# A nanobody against a glyoxalase superfamily protein

The target, a glyoxalase superfamily protein from Actinomycetes: MSAEDRPHAEEVVPILRVRDAGVAVRWYARLGFVQQWEHRFEPGFPVFTEVARGRVRLYLSEHEGDARPDTLVYLRVADVDAVAAEFGVHPEQAPWGPELELRDPDGNRLRVGPVGA

The starting nanobody: EVQLLESGGGEVQPGGSLRLSCAASGFTLSDDYMSWYRQAPGKQREWVSVIFSSGRTNYAESVKGRFTISRDNAKNTLYLQMSSLRAEDTAVYYCARSSPYFPGFKVDSWGQGTLVTVKP

This is the structural model for those sequences.
């Protein structure tokens, strides 16, 4: 469903600081995120981009003033074990289900746990 | 009030050098992205170089290796050191300010410009 077809729903979209949007987009693709658009004001200016996994959206910004490094985001997914397998990590067992933590190439942390917890 | 004042333009022979200055007032130059643009007669204004708030720099391909952007934070002044100048570098050069965040990426302040003429 494109943005033009959706009702005007309120949402929160985290902005994560990245040094190289191309590198970051490739890394987030391993989590099933797909780049939706990018914007660069001039050829040498920083990129600002959106990546999405279903209804989950993140902004990735090369802009030095947008976000601080090392931001933590909690991501709820249907299949935590699939993420664990992709990244070669072992989830810890919490009372709400399996949980793991990833670092993107820029040091942002993604804590990943199950939907419905 | 934000003001940007360019200076240092003039006539130069091919292969020569010039240093442009842009005196900034009304804001702290190192808090923002600072850029040089140029406009040749009959052409659209084009981006030349940027220095980010961190001090990192980037350049248009046509000037890489020949031009150097820098700043002096104590003087609140932006510079463009131009070397190996060519006839195609003839243009009015503009200093520009942009915010370091989205959506403030647009140039929000321009200088009046300084003319650089590279004689054939």
């Amino acid at each position: 469903m494109s943005a033009e077809d959706r009702p005007h729903a309120e949402e929160v979209v985290p902005i994560l600081r990245v040094r190289d949007a191309g590198v970051a987009v490739r890394w987030y693709a391993r989590l099933g995120f797909v780049q939706q658009w990018e914007h660069r004001f001039e050829p040498g200016f920083p990129v600002f981009t959106e990546v999405a996994r279903g209804r989950v959206r993140l902004y990735l910004s090369e802009h030095e003033g947008d976000a601080r490094p090392d931001t933590l985001v909690y991501l709820r997914v249907a299949d935590v074990d699939a993420v664990a397998a992709e990244f070669g990590v072992h989830p810890e067992q919490a009372p709400w289900g399996p949980e793991l933590e990833l670092r993107d190439p820029d040091g942002n942390r993604l804590r990943v746990g199950p939907v419905g917890a | 009030e934000v003001q940007l004042l360019e200076s240092g333009g003039g006539e130069v022979q091919p292969g020569g050098s010039l240093r442009l200055s842009c005196a900034a007032s009304g804001f702290t130059l190192s808090d923002d992205y600072m850029s040089w643009y140029r406009q040749a007669p009959g052409k659209q204004r084009e981006w030349v170089s940027v220095i980010f708030s961190s001090g990192r720099t980037n350049y248009a391909e046509s000037v890489k290796g020949r031009f150097t952007i820098s700043r002096d934070n104590a003087k609140n002044t932006l510079y463009l050191q131009m070397s190996s100048l060519r006839a195609e570098d003839t243009a009015v050069y503009y200093c520009a300010r942009s915010s370091p965040y989205f959506p403030g990426f647009k140039v929000d302040s321009w200088g009046q410009g300084t003319l650089v003429t590279v004689k054939p």

The site includes two target loop segments, Phe41 to Pro46 and His63 to Asp66, beside strands bearing Trp37, His39, Phe48 and Tyr59. It offers aromatic rings, acidic side chains and exposed backbone. The nanobody meets it with its three binding loops (CDR1 to CDR3) and framework residues Tyr37 and Trp47.

All structures and outcomes here are computed, not measured. Numbering is sequential along each chain and follows no antibody scheme. Target residues are labelled as such; all others are the binder's. Each mutant is built on and compared with the reference, the best design so far.

## Where the CDRs meet the target loops

Is the mutant with p.Phe52Tyr, p.Ser53Pro and p.Pro100Arg predicted to bind worse than the starting reference?

Result: No, better, and it becomes the reference. In CDR2, Tyr52 keeps target Pro46, reaches target Glu64 and adds a hydrogen bond to the target's Gly44 backbone. Pro53 trades hydrogen bonds to target Glu64 for packing, while Arg100 in CDR3 retains a backbone bond to target Gly65. No single replacement can take the credit.

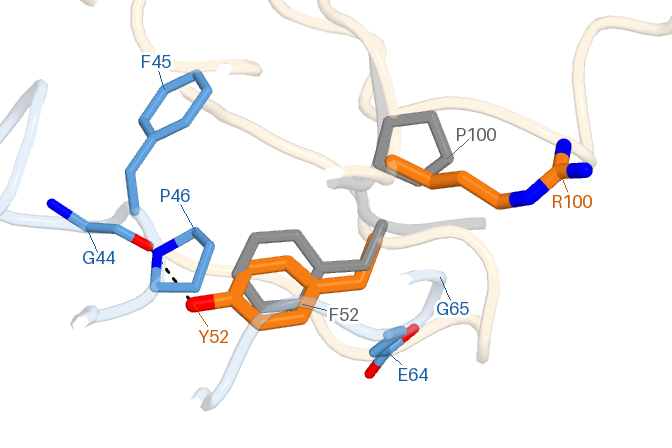
Replacements p.Pro100Arg and p.Phe52Tyr, old side chains gray and new orange, with target Gly44, Pro46, Glu64 and Gly65 in blue. These views use one predicted model apiece and draw its polar contacts as dashes; the text follows the consensus of the predictions, so the two can differ.

What happens to predicted binding when the binder carries p.Phe105Leu?

Result: It probably stays level, and the reference stands. Phe105 in CDR3 lies against target His39 and Phe41, whereas leucine settles against target His63. One contact patch seems to compensate for the other.

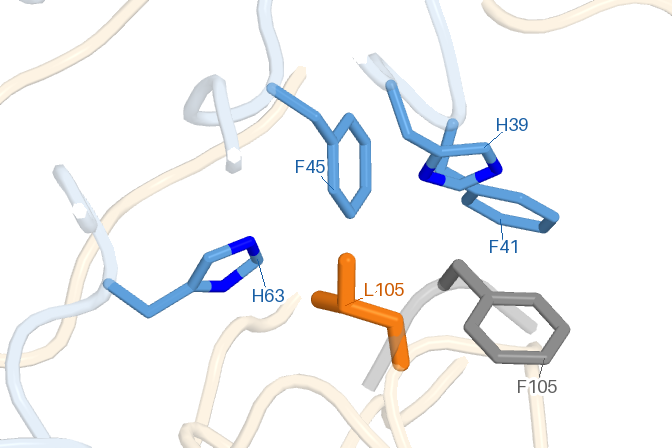
Replacement p.Phe105Leu with target His39, Phe41 and His63.

Are p.Val50Tyr, p.Tyr52Lys and p.Ser54Tyr together a gain, a loss or a wash?

Result: A large predicted loss, with no reliable bound structure. In the reference, these CDR2 residues touch target Phe45, Pro46 and Glu64, respectively. Two bulky rings may crowd the loop, and lysine may be a poor substitute for the ring at 52.

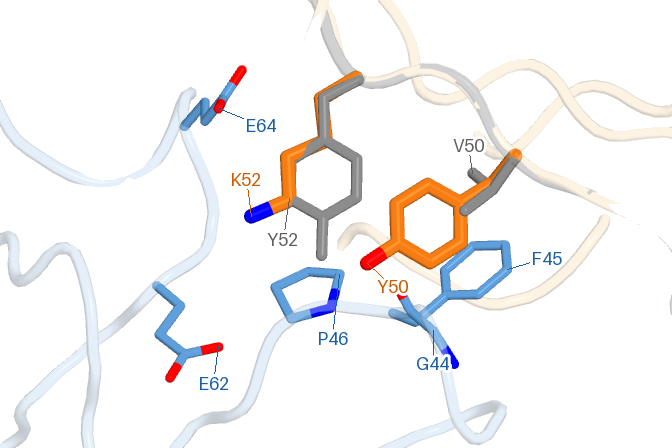
Replacements p.Tyr52Lys and p.Val50Tyr on the reference pose, with target Gly44, Phe45 and Pro46.

Do p.Tyr52Ala, p.Tyr101Trp and p.Phe105Leu compromise modelled binding?

Result: Yes, severely, and the binder's placement becomes uncertain. Leu105 is tolerated alone, so suspicion falls on removing the Tyr52 ring from target Pro46, enlarging residue 101 beside target Gly65, or the combination.

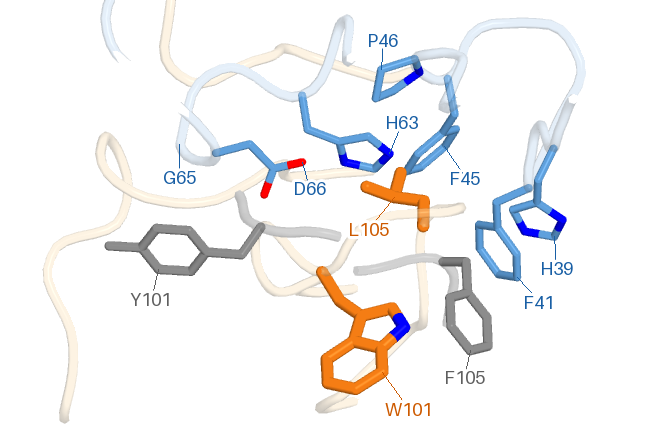
Replacements p.Tyr101Trp and p.Phe105Leu on the reference pose, with target His39, Phe41 and Gly65.

Would p.Tyr33Ser, p.Asn58Leu and p.Arg100Gly leave binding unaffected?

Result: No, predicted binding drops sharply, and no convincing complex emerges. Serine lacks the ring that Tyr33 in CDR1 sets against target Pro46. Leucine cannot reproduce the Asn58 hydrogen bond to target Gly44, and glycine may loosen CDR3. Any of these could contribute.

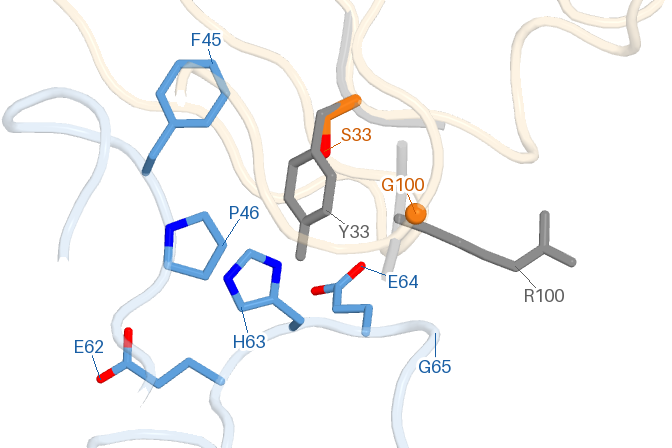
Replacements p.Tyr33Ser and p.Arg100Gly on the reference pose, with target Pro46, Glu64 and Gly65.

## Around target Phe41, Gly44 and Phe45

Is the p.Ser98His mutant expected to bind worse than the reference?

Result: No, they are comparable, and serine stays. Ser98 in CDR3 only grazes target Phe41 and Phe45, while histidine rests on both. Contacts lost elsewhere, with target Glu42 and Gly65, may cancel that benefit.

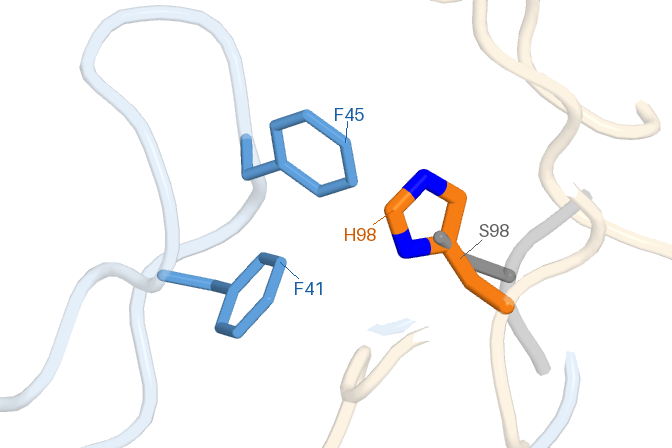
Replacement p.Ser98His with target Phe41 and Phe45.

What happens to binding with p.Arg56Pro and p.Asn58Thr?

Result: It is predicted to deteriorate greatly, leaving no dependable pose. Arg56 hardly reaches target Arg19, so little direct contact is at stake, but proline could distort CDR2. Threonine may also miss the bond that Asn58 makes to the target's Gly44 backbone.

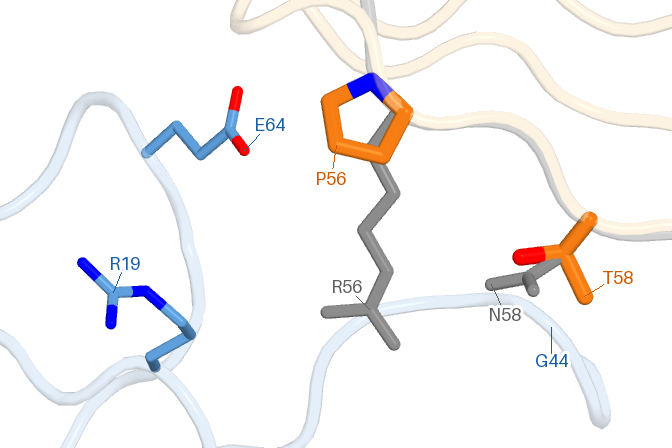
Replacements p.Asn58Thr and p.Arg56Pro on the reference pose, with target Arg19, Gly44 and Glu64.

A quick check on p.Ser35Gly: gain, loss or wash?

Result: A large computed loss, with the complex unresolved. Ser35 in CDR1 merely brushes target Phe45, so contacts do not explain this. Perhaps serine supports the binder's local shape in a way flexible glycine cannot.

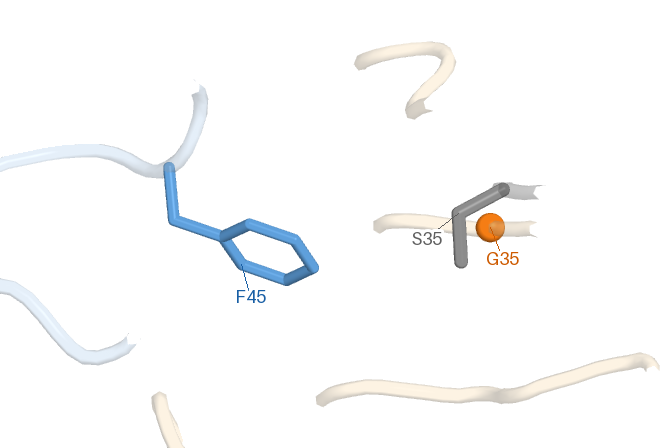
Replacement p.Ser35Gly with target Phe45.

Does p.Phe105Trp compromise binding relative to the reference?

Result: No, it is a predicted improvement and is carried forward. Tryptophan stays against target His39 but gives up target Phe41. Its broader ring may cover this aromatic surface better, although the contacts alone do not account for the gain.

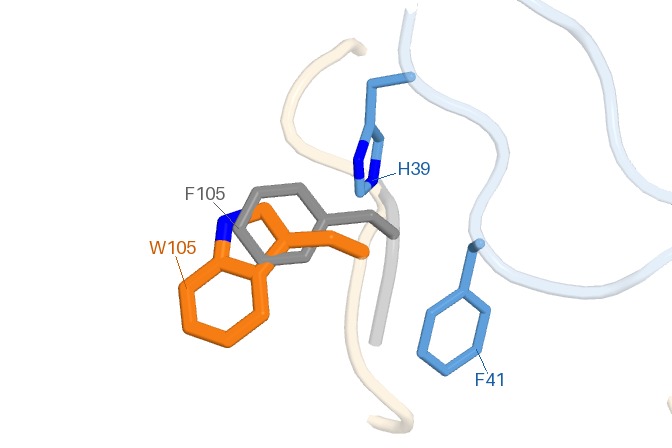
Replacement p.Phe105Trp with target His39 and Phe41.

Is it true that p.Asn58Tyr leaves binding unaffected?

Result: No, modelled binding falls steeply. Tyrosine still touches target Gly44 but loses the hydrogen bond to its backbone, and framework Trp47 loses contact with the same glycine. A compact polar side chain appears to suit this exposed backbone better than a large ring.

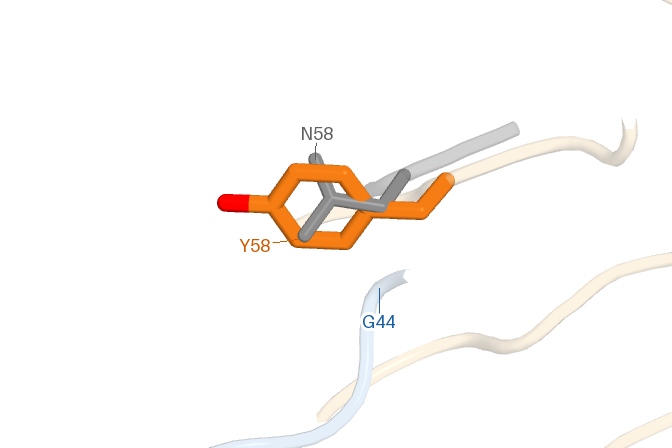
Replacement p.Asn58Tyr with target Gly44.

## CDR3 and its neighbours

Is the mutant with p.Tyr52Lys, p.Tyr101Glu and p.Gly104Val predicted to bind worse than the reference?

Result: Yes, far worse, and it cannot be placed reliably. It removes the rings lying against target Pro46 and Gly65. Glutamate may also be repelled by target Asp66, and valine may strain CDR3 where glycine passes near target His63.

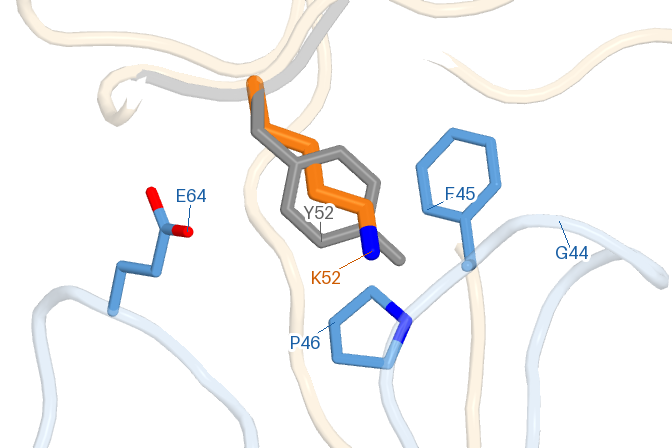
Replacement p.Tyr52Lys on the reference pose, with target Gly44, Pro46 and Glu64.

What happens to computed binding with p.Arg100Ala?

Result: It probably stays level, and arginine is kept. Arginine's packing against target Gly65 gives way to a hydrogen bond between the two backbones. That bond needs no long side chain, which may be why alanine suffices in this pose.

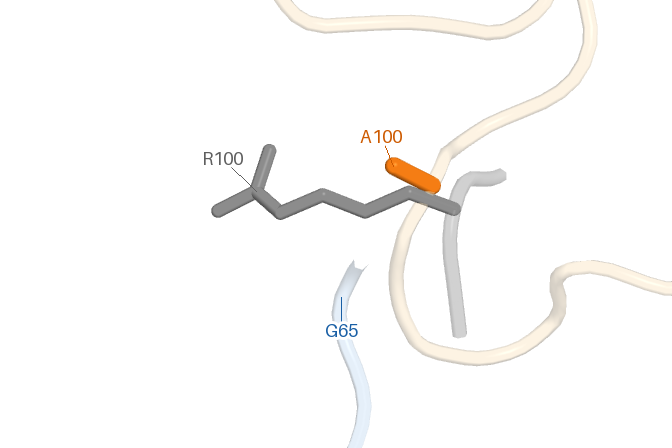
Replacement p.Arg100Ala with target Gly65.

Do p.Ser35Gly, p.Tyr101Phe and p.Lys106Leu amount to a gain, a loss or a wash?

Result: A large predicted loss, without a trustworthy structure. Gly35 is already damaging alone and could be enough here. Little can therefore be inferred about removing the Tyr101 hydroxyl near target Gly65 or the Lys106 charge near target Phe41.

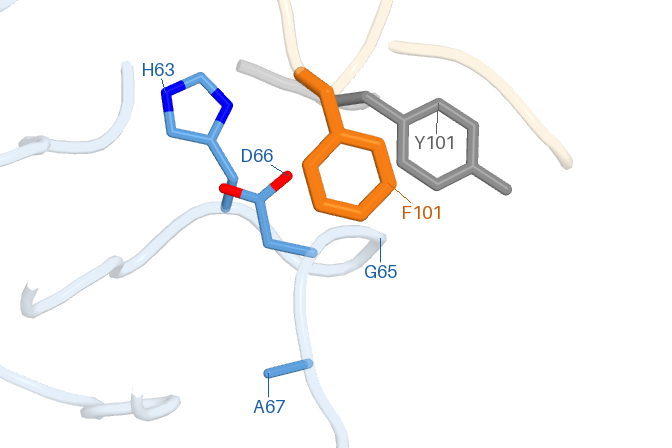
Replacement p.Tyr101Phe on the reference pose, with target His63, Gly65 and Asp66.

Do p.Pro53Leu and p.Lys106Ile compromise expected binding?

Result: Yes, greatly, and no clear binding arrangement remains. In the reference, Pro53 only skims target Glu64, as Lys106 does target Phe41, so contacts offer little explanation. Altered loop shapes are a possibility.

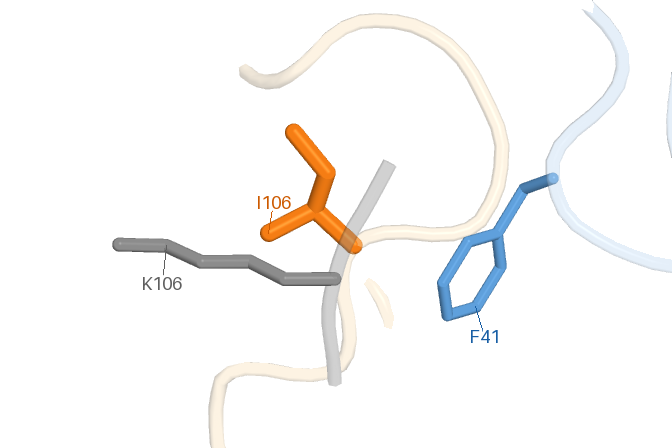
Replacement p.Lys106Ile on the reference pose, with target Phe41.

## From target Phe45 to His63

Would p.Val50Lys leave binding unaffected?

Result: No, predicted binding drops sharply, and the pose is undetermined. Val50 provides a small hydrophobic surface for target Phe45. Lysine probably forces a long, charged side chain into a space that suits neither its size nor its charge.

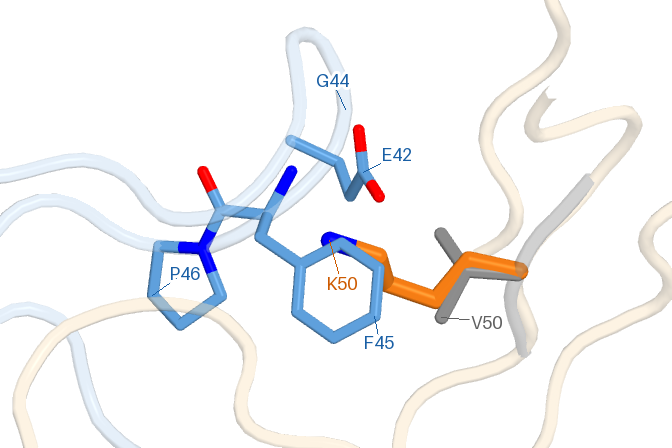
Replacement p.Val50Lys on the reference pose, with target Glu42 and Phe45.

Is the mutant with p.Val50Ile and p.Trp105Ile predicted to bind worse than the reference?

Result: Yes, worse. Ile50 preserves the contact with target Phe45, while residue 105 leaves target His39 for target Phe45, Pro46 and His63. Staying hydrophobic is apparently insufficient: extra bulk at 50 or the missing ring at 105 could be responsible.

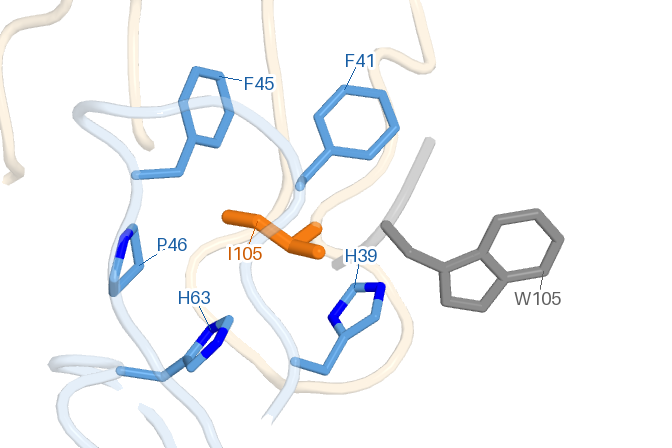
Replacement p.Trp105Ile with target His39, Phe45, Pro46 and His63.

What happens to modelled binding with p.Tyr52Phe and p.Ser98Leu?

Result: It probably improves, and this mutant becomes the reference. Leu98 presses against target Phe41 and Phe45, which serine scarcely reaches. Phe52 gives up the hydrogen bond to target Gly44 and lies against target Phe45, Pro46 and His63.

The binder also shifts: Tyr33 now hydrogen-bonds to target His63 instead of the target's Glu64 backbone, and Arg100 forms a salt bridge with target Asp66. Better burial of the target's rings is a plausible cause, though neither replacement is tested alone.

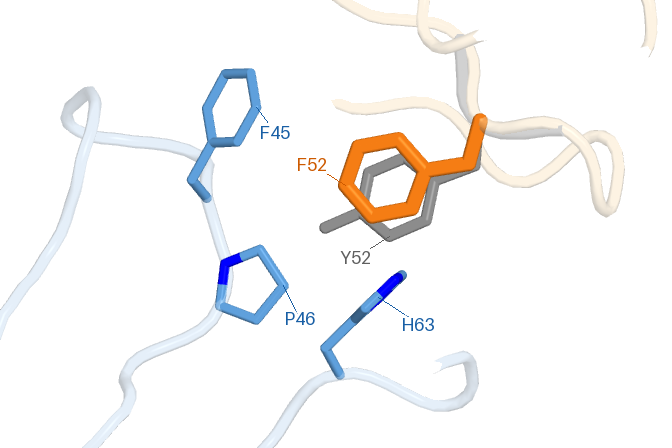
Replacement p.Tyr52Phe, with the old binder laid onto the new pose, beside target Phe45, Pro46 and His63.

Are p.Tyr33Phe, p.Ser54Tyr and p.Arg100His a gain, a loss or a wash?

Result: A large computed loss, with no credible complex. Phenylalanine lacks the hydroxyl that bonds to target His63, and tyrosine may be too large to replace serine's bond to target Glu64. Histidine, shorter than arginine and mostly neutral, is unlikely to keep the salt bridge to target Asp66.

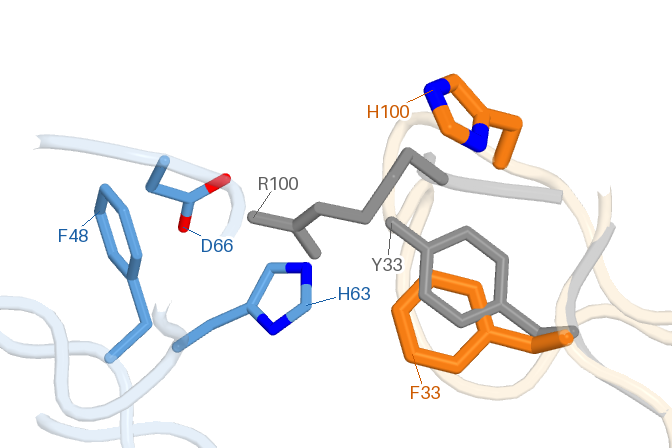
Replacements p.Arg100His and p.Tyr33Phe on the reference pose, with target Phe48, His63 and Asp66.

Do p.Asp32Tyr, p.Phe52Ala and p.Trp105Leu compromise binding?

Result: Yes, predicted binding weakens, and the reference stands. Residue 32 makes no lasting target contact in either form. Ala52 loses the packing against target Phe45, Pro46 and His63, Leu105 loses target Pro46, and Tyr33 leaves target His63. Thinner packing at the centre may explain the decline.

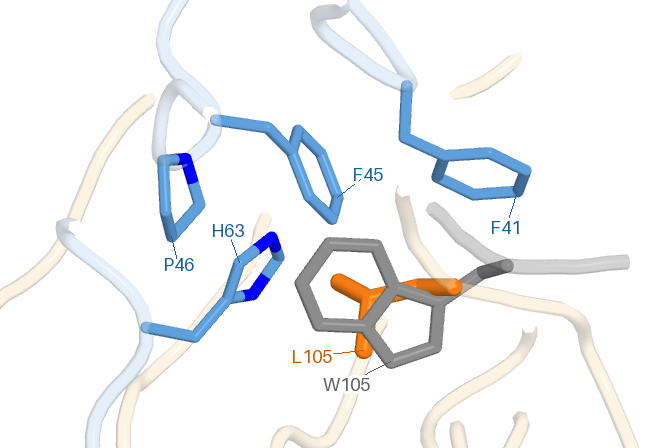
Replacement p.Trp105Leu with target Phe41, Phe45, Pro46 and His63.

## The whole interface

The best design overall carries p.Ser53Pro, p.Ser98Leu, p.Pro100Arg and p.Phe105Trp, with residue 52 back at phenylalanine. It is predicted to bind far better than the start, and its modelled interface is moderately confident.

Its sequence: EVQLLESGGGEVQPGGSLRLSCAASGFTLSDDYMSWYRQAPGKQREWVSVIFPSGRTNYAESVKGRFTISRDNAKNTLYLQMSSLRAEDTAVYYCARLSRYFPGWKVDSWGQGTLVTVKP

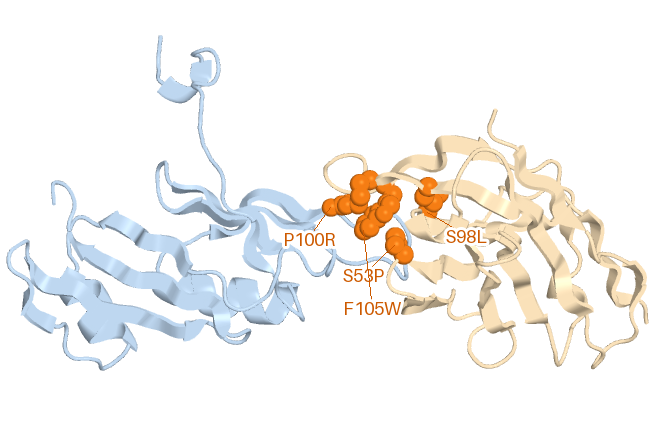
The final complex, target pale blue and binder pale orange, with side chains that differ from the start as orange spheres.

The predictions favor hydrophobic cover for target Phe41, Phe45 and Pro46: compact valine at 50, an aromatic ring at 52, leucine at 98 and tryptophan at 105, alongside framework Trp47. Phe102 and Pro103 cover the target's strands and Tyr37 bonds to target Glu42, although these three, like Trp47, are never varied.

Around that centre, the favored design supplies polar partners: Tyr33 for target His63, Ser54 and Arg56 for target Glu64, Asn58 for the target's Gly44 backbone, and Arg100 for target Asp66. Alanine does about as well at 100 before the pose shifts.

The clearest predicted liabilities are lysine at 50, tyrosine at 58 and glycine at 35. Removing the ring at 52 or adding one at 54 also looks unfavorable, though that evidence comes only from combined replacements.